The target was an HTH lysR-type domain-containing protein from Chloroflexota.

Target sequence: MELRQLISFYHVARLRSVSKAARTLELGQPTVTTHLRKLEDEFDIVLFDRIKRPIQLTSEGSTLLELVTPVIQAVDTLKNPKRTTASAEDHS

Starting nanobody, numbered sequentially: EVQLQASGGGLVQAGGSLRLSCAASRSISNVVNMGWYRQAPGKQRELVASIFSSGSTYYPDSVKGRFAISRDNAENTVYLQMNSLKPEDTAVYYCNTLVPGRGFFWGQGTQVTVSS

Predicted starting complex, target first:
Amino acid sequence: MELRQLISFYHVARLRSVSKAARTLELGQPTVTTHLRKLEDEFDIVLFDRIKRPIQLTSEGSTLLELVTPVIQAVDTLKNPKRTTASAEDHS
Amino acid sequence: EVQLQASGGGLVQAGGSLRLSCAASRSISNVVNMGWYRQAPGKQRELVASIFSSGSTYYPDSVKGRFAISRDNAENTVYLQMNSLKPEDTAVYYCNTLVPGRGFFWGQGTQVTVSS
Repeated sequence: MELRQLISFYHVARLRSVSKAARTLELGQPTVTTHLRKLEDEFDIVLFDRIKRPIQLTSEGSTLLELVTPVIQAVDTLKNPKRTTASAEDHS
Repeated sequence: EVQLQASGGGLVQAGGSLRLSCAASRSISNVVNMGWYRQAPGKQRELVASIFSSGSTYYPDSVKGRFAISRDNAENTVYLQMNSLKPEDTAVYYCNTLVPGRGFFWGQGTQVTVSS
């Protein structure tokens, strides 16, 4: 499990789009798709319902997102080390 | 395969306390995470506490300072201590575990009702 895989998952889940997540992360779409697949393989879960549009989290995907969100928010705090104020939280 | 049995729910007045238990059918010492979730009628299920194999814990702001998760590996049991309960804590509470290479396993729910 790699942090970049969790970051890709988080952005795809929030933006409901692989292409928007890839653009936001300055990555190719194939790279983002590979990150999701590797994460799914590690835990033997399915993160997104591939039939519905826009893409939607599965039940397992939603559960994992709840565990991942605090990790990503902590990383964002480190990348944006402006005082630990409400304004820092507003930037996420 | 892990089977989980949640218990300890009930009716309690606002400001009261309850302790939930989640007994596992197998050792929990090697799981990635154990968690407590709740679902109120008409709402999505939400995480209320989790504990990682490292012992690190997480709580959302809605319960932080009121709820405490702990685990007893010798008894294969995870606990949720709930203090200062509020009517909005009324829900069915579920425990789960994330097992490496196997995914999530869920227990049956236990009802918690907080009257005011």

All structures and outcomes here were computed rather than measured, and real binding may differ.

In round 1, the binder's CDR3 was changed from G to V at position 103, and predicted binding was greatly reduced. The glycine had formed a backbone-to-backbone hydrogen bond with target F43, whereas the variant could not be placed reliably on the target. A branched side chain probably obstructed this close approach of the two chains.

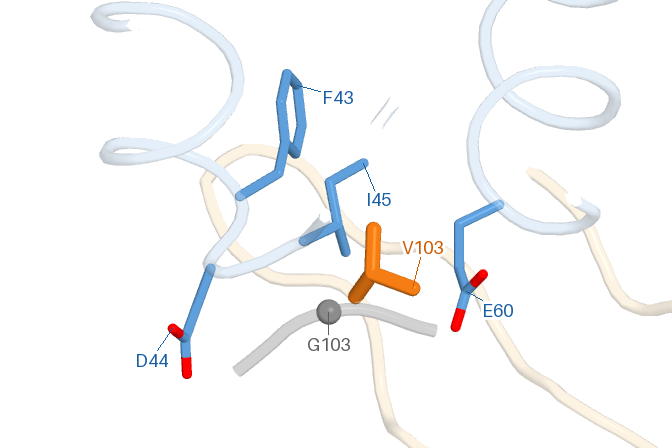
G to V at position 103 near target F43, D44, I45 and E60, with the old side chain gray, the new one orange and target residues blue. Dashes in these pictures mark polar contacts in a single prediction; the description keeps to bonds found in a majority of the models.

Round 2 tried S to L at position 50, in CDR2, and scored far below the starting design, still the incumbent. The serine had only grazed target L67, and with leucine no dependable binding mode emerged. There may have been too little room for the larger residue.

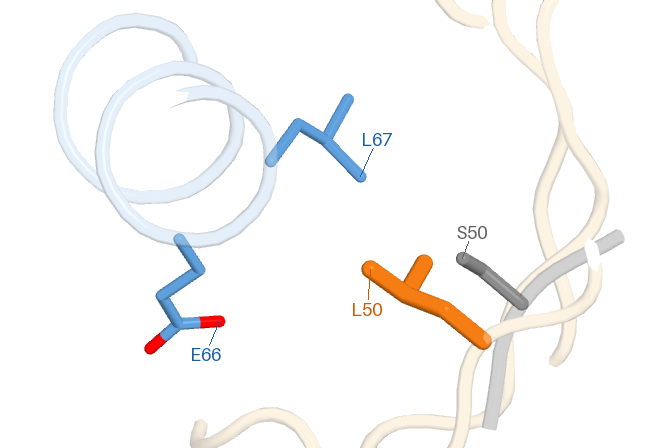
S to L at position 50, with target E66 and L67.

L to I at position 98, in CDR3, brought a large predicted loss in round 3. Leucine had rested against target F43, but its isomer left the binder's placement uncertain. Isoleucine is similarly hydrophobic and branches nearer the backbone, so shape appeared to matter.

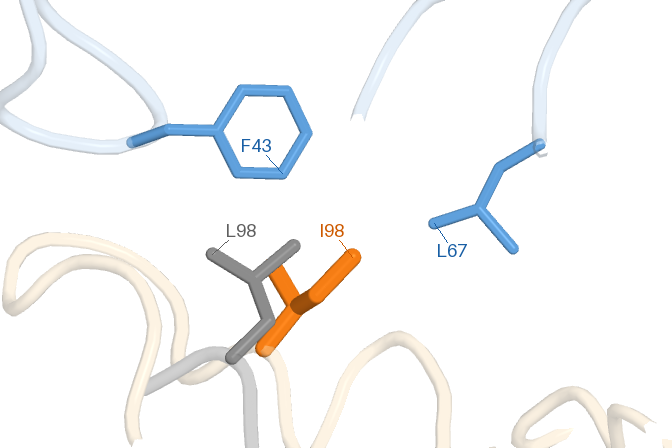
L to I at position 98, with target F43 and L67.

In round 4, F to Y at position 104, in CDR3, was predicted to destabilize the complex severely. Phenylalanine had nestled among target I45, E60, T63, L64 and L67, and the variant had no convincing fit. This largely nonpolar patch may have been a costly place to bury a hydroxyl.

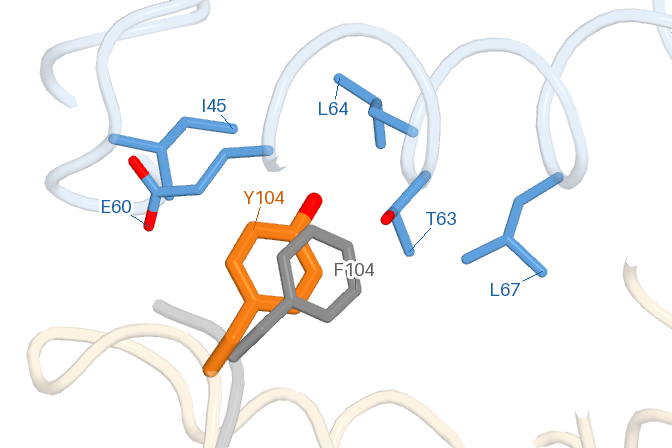
F to Y at position 104, laid onto the earlier design's pose, with target I45, E60, T63, L64 and L67.

Round 5 substituted G to D at position 101, in CDR3, and the variant was expected to be a weaker binder. Aspartate kept the main-chain hydrogen bond to target E42, but binder R45 lost its hydrogen bond to target S59. Adding negative charge beside an acidic stretch of the target was plausibly unfavorable.

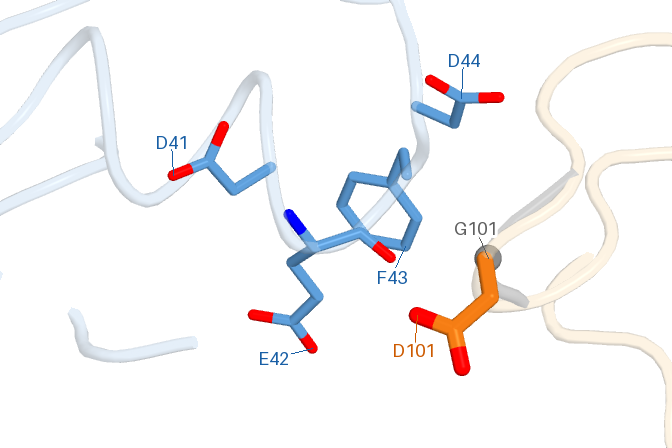
G to D at position 101, with target D41, E42, F43 and D44.

With F to L at position 104, round 6 scored far below the incumbent. The aromatic ring had reached from target I45 to the helix bearing L64 and L67, and without it the complex was poorly defined. Hydrophobicity alone seemed insufficient to replace that broad, flat surface.

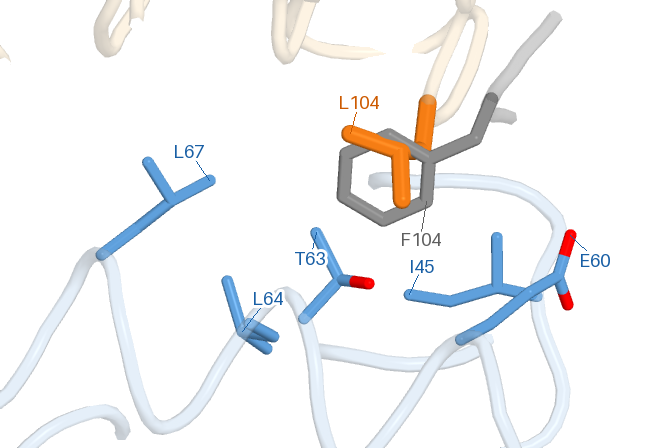
F to L at position 104, with target I45, E60, T63, L64 and L67.

Round 7 introduced N to V at position 33, in CDR1, and predicted binding was improved. Both residues lay against target L67, but valine presumably made a better partner for leucine than a polar amide did. Elsewhere, binder V32 gained contact with target F43, and binder F52 with target V71. Binder Y37 lost its packing on target T63, and R45 its hydrogen bond to target S59. The V33 design became the incumbent.

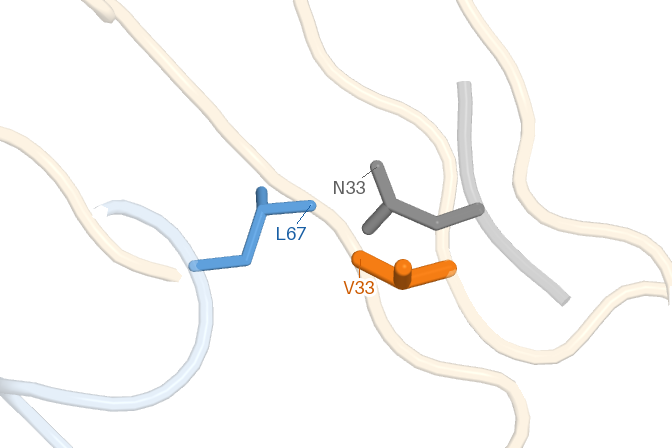
N to V at position 33, with target L67.

Predicted binding was essentially unchanged in round 8 by T to H at position 57, in CDR2. Neither residue touched the target consistently, which likely explained the indifference, and threonine stayed.

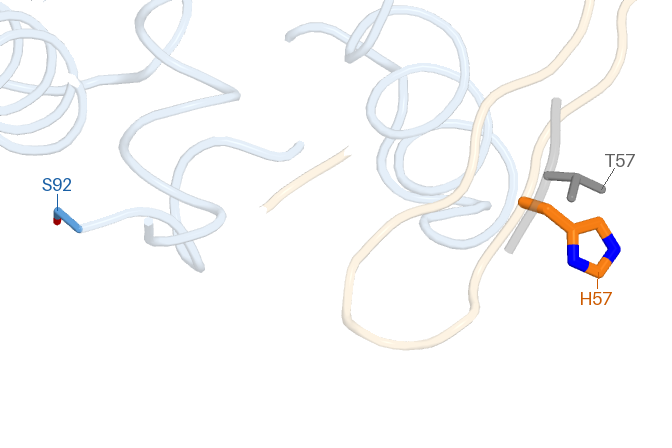
T to H at position 57, with target S92.

Round 9 repeated L to I at position 98, now alongside V33, and gave a large predicted loss. Isoleucine still met target F43, but binder L47 lost its backbone hydrogen bond to target E66. The altered branching may have shifted how the nanobody sat, even though the local contact survived.

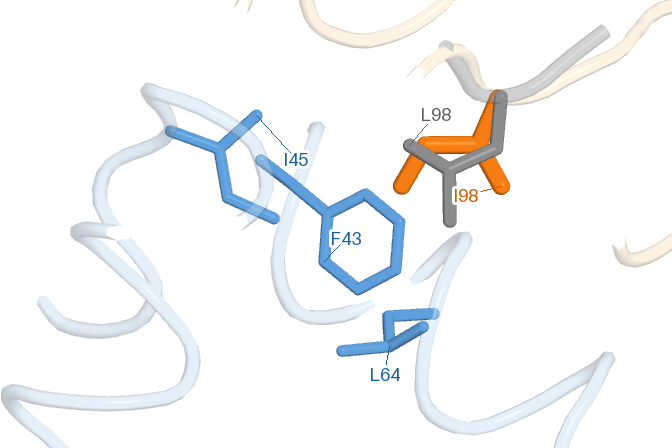
L to I at position 98, with target F43, I45 and L64.

S to A at position 54, in CDR2, scored about level with the incumbent in round 10. The position made no lasting target contact with or without its hydroxyl, and the substitution was not kept.

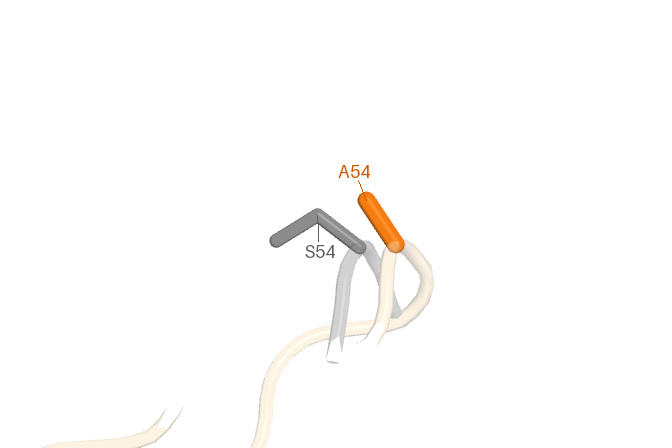
S to A at position 54, with no target residue near enough to draw.

In round 11, N to R at position 96, in CDR3, was predicted to destabilize the complex greatly. Asparagine had just brushed target T63, while the arginine variant found no reliable orientation. As at position 50, a light contact apparently did not mean there was space for a bigger side chain.

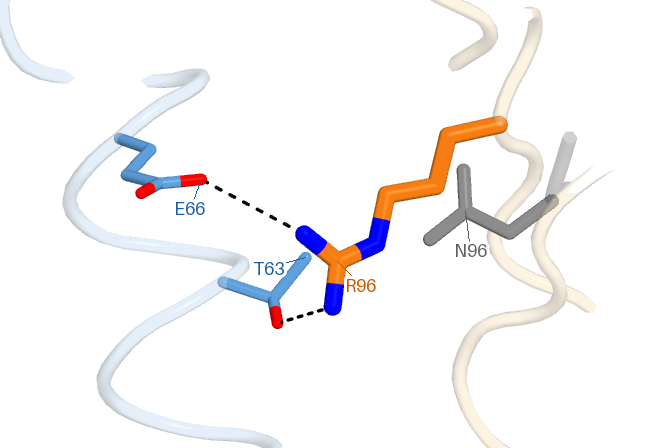
N to R at position 96, with target T63 and E66.

In round 12, P to R at position 100, in CDR3, produced a predicted gain. Proline had leaned on target F43; arginine instead lay along target E42 and formed a salt bridge with it. Binder F104 also picked up packing against target I45 relative to the incumbent. Charge pairing was the likely benefit, although releasing proline's backbone constraint may have contributed. R100 joined V33 in the new incumbent.

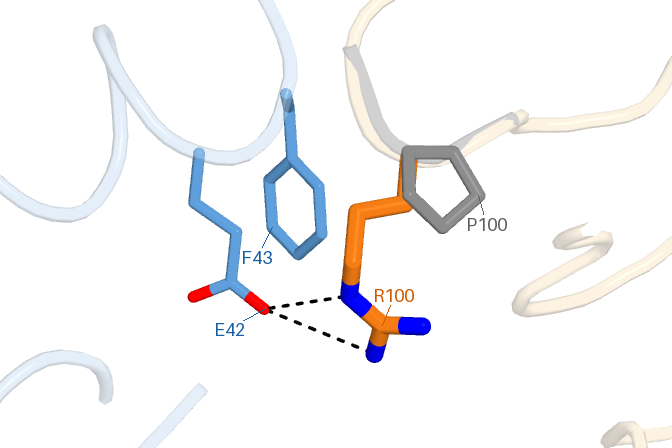
P to R at position 100, with target E42 and F43.

Round 13 tested V to N at position 32, in CDR1, and predicted binding was reduced. Asparagine retained valine's contact with target F43 and also reached target M1. Binder R100 gained packing on F43 and binder R102 a backbone hydrogen bond with it, while F104 lost target I45. The added contacts did not compensate, perhaps because an amide suited the aromatic F43 less well than valine.

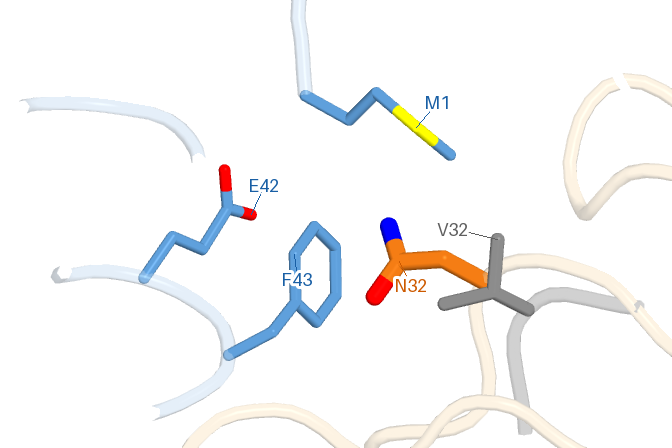
V to N at position 32, with target M1, E42 and F43.

G to S at position 101 scored below the incumbent in round 14. Serine preserved glycine's backbone hydrogen bond to target E42, so the contacts did not explain the loss.

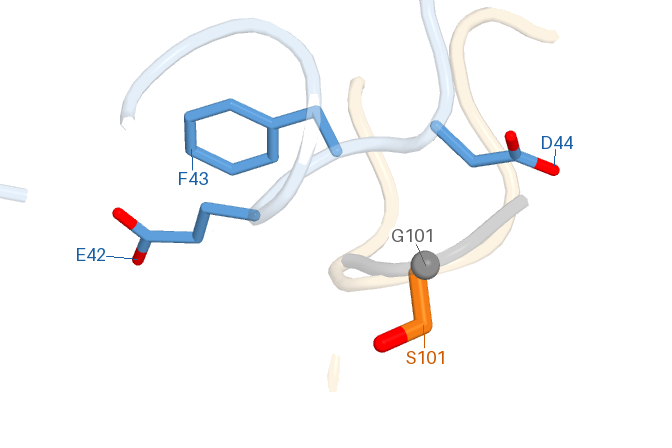
G to S at position 101, with target E42, F43 and D44.

Round 15 tried G to Y at position 101 and left predicted binding about the same. Tyrosine held the backbone bond to target E42 and added packing against that residue, but glycine was retained. Tolerance of so large a ring suggested that bulk alone had not caused the losses with aspartate and serine.

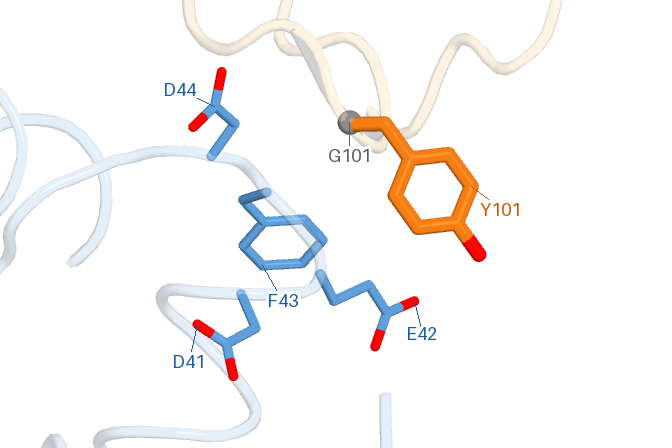
G to Y at position 101, with target D41, E42, F43 and D44.

Round 16 returned to F to Y at position 104, now with V33 and R100, and the variant was expected to be a much weaker binder. The ring still touched target I45, E60, T63 and L67, but packing on L64 gave way to a hydrogen bond with its backbone. Binder V32 reached target M1, and binder L47 lost its backbone bond to target E66. Accommodating the hydroxyl may have cost more than its new bond returned.

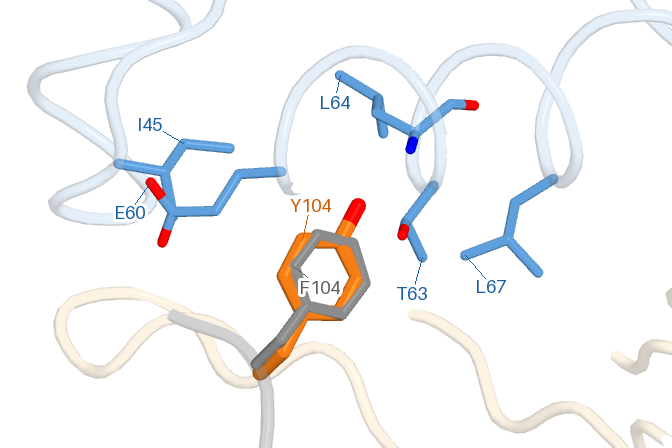
F to Y at position 104, with target I45, E60, T63, L64 and L67.

In round 17, L to A at position 98 sharply reduced predicted binding. Where leucine had pressed against target F43, alanine was probably too short to fill the space, and no trustworthy arrangement of the complex remained.

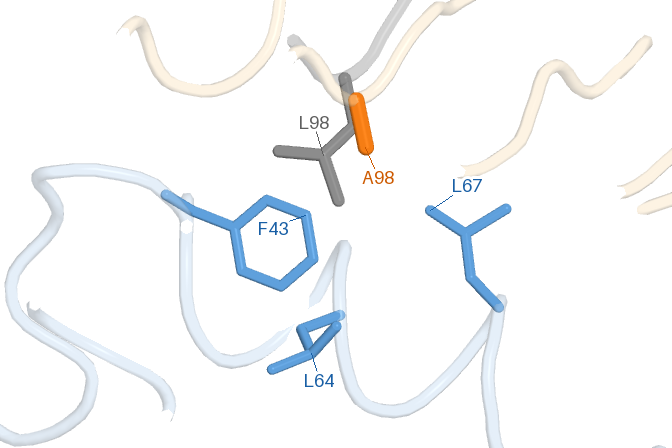
L to A at position 98, with target F43, L64 and L67.

The best design combined N to V at position 33 with P to R at position 100. It scored far above the starting nanobody, and its interface was predicted with confidence.

Final sequence: EVQLQASGGGLVQAGGSLRLSCAASRSISNVVVMGWYRQAPGKQRELVASIFSSGSTYYPDSVKGRFAISRDNAENTVYLQMNSLKPEDTAVYYCNTLVRGRGFFWGQGTQVTVSS

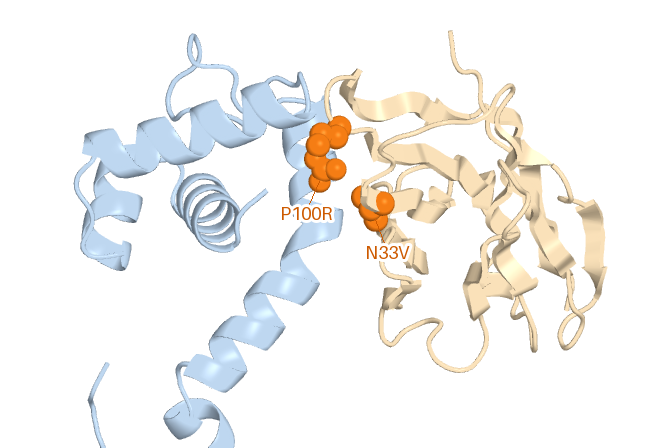
The whole final complex, with the target pale blue, the binder pale orange and side chains that differ from the start as orange spheres.

Overall, the predictions favored closely fitted nonpolar side chains over the target's F43 and L67: phenylalanine at binder position 104, leucine at 98, and valine at 32 and 33. Beside this core, they favored arginine at 100 to pair with target E42, and glycine at 101 and 103 bonding to the backbone of target E42 and F43, with tyrosine tolerated at 101. Binder Y37, R45, L47 and W106 around target T63 and E66, and binder F52 and Y58 against target V71 and P70, completed the modelled interface, though none was varied.

The changes to avoid, by these predictions, were adding a hydroxyl or removing the ring at 104, rebranching or shortening the leucine at 98, and adding bulk at 50, 96 or 103. Asparagine at 32 or 33 and aspartate or serine at 101 were also disfavored.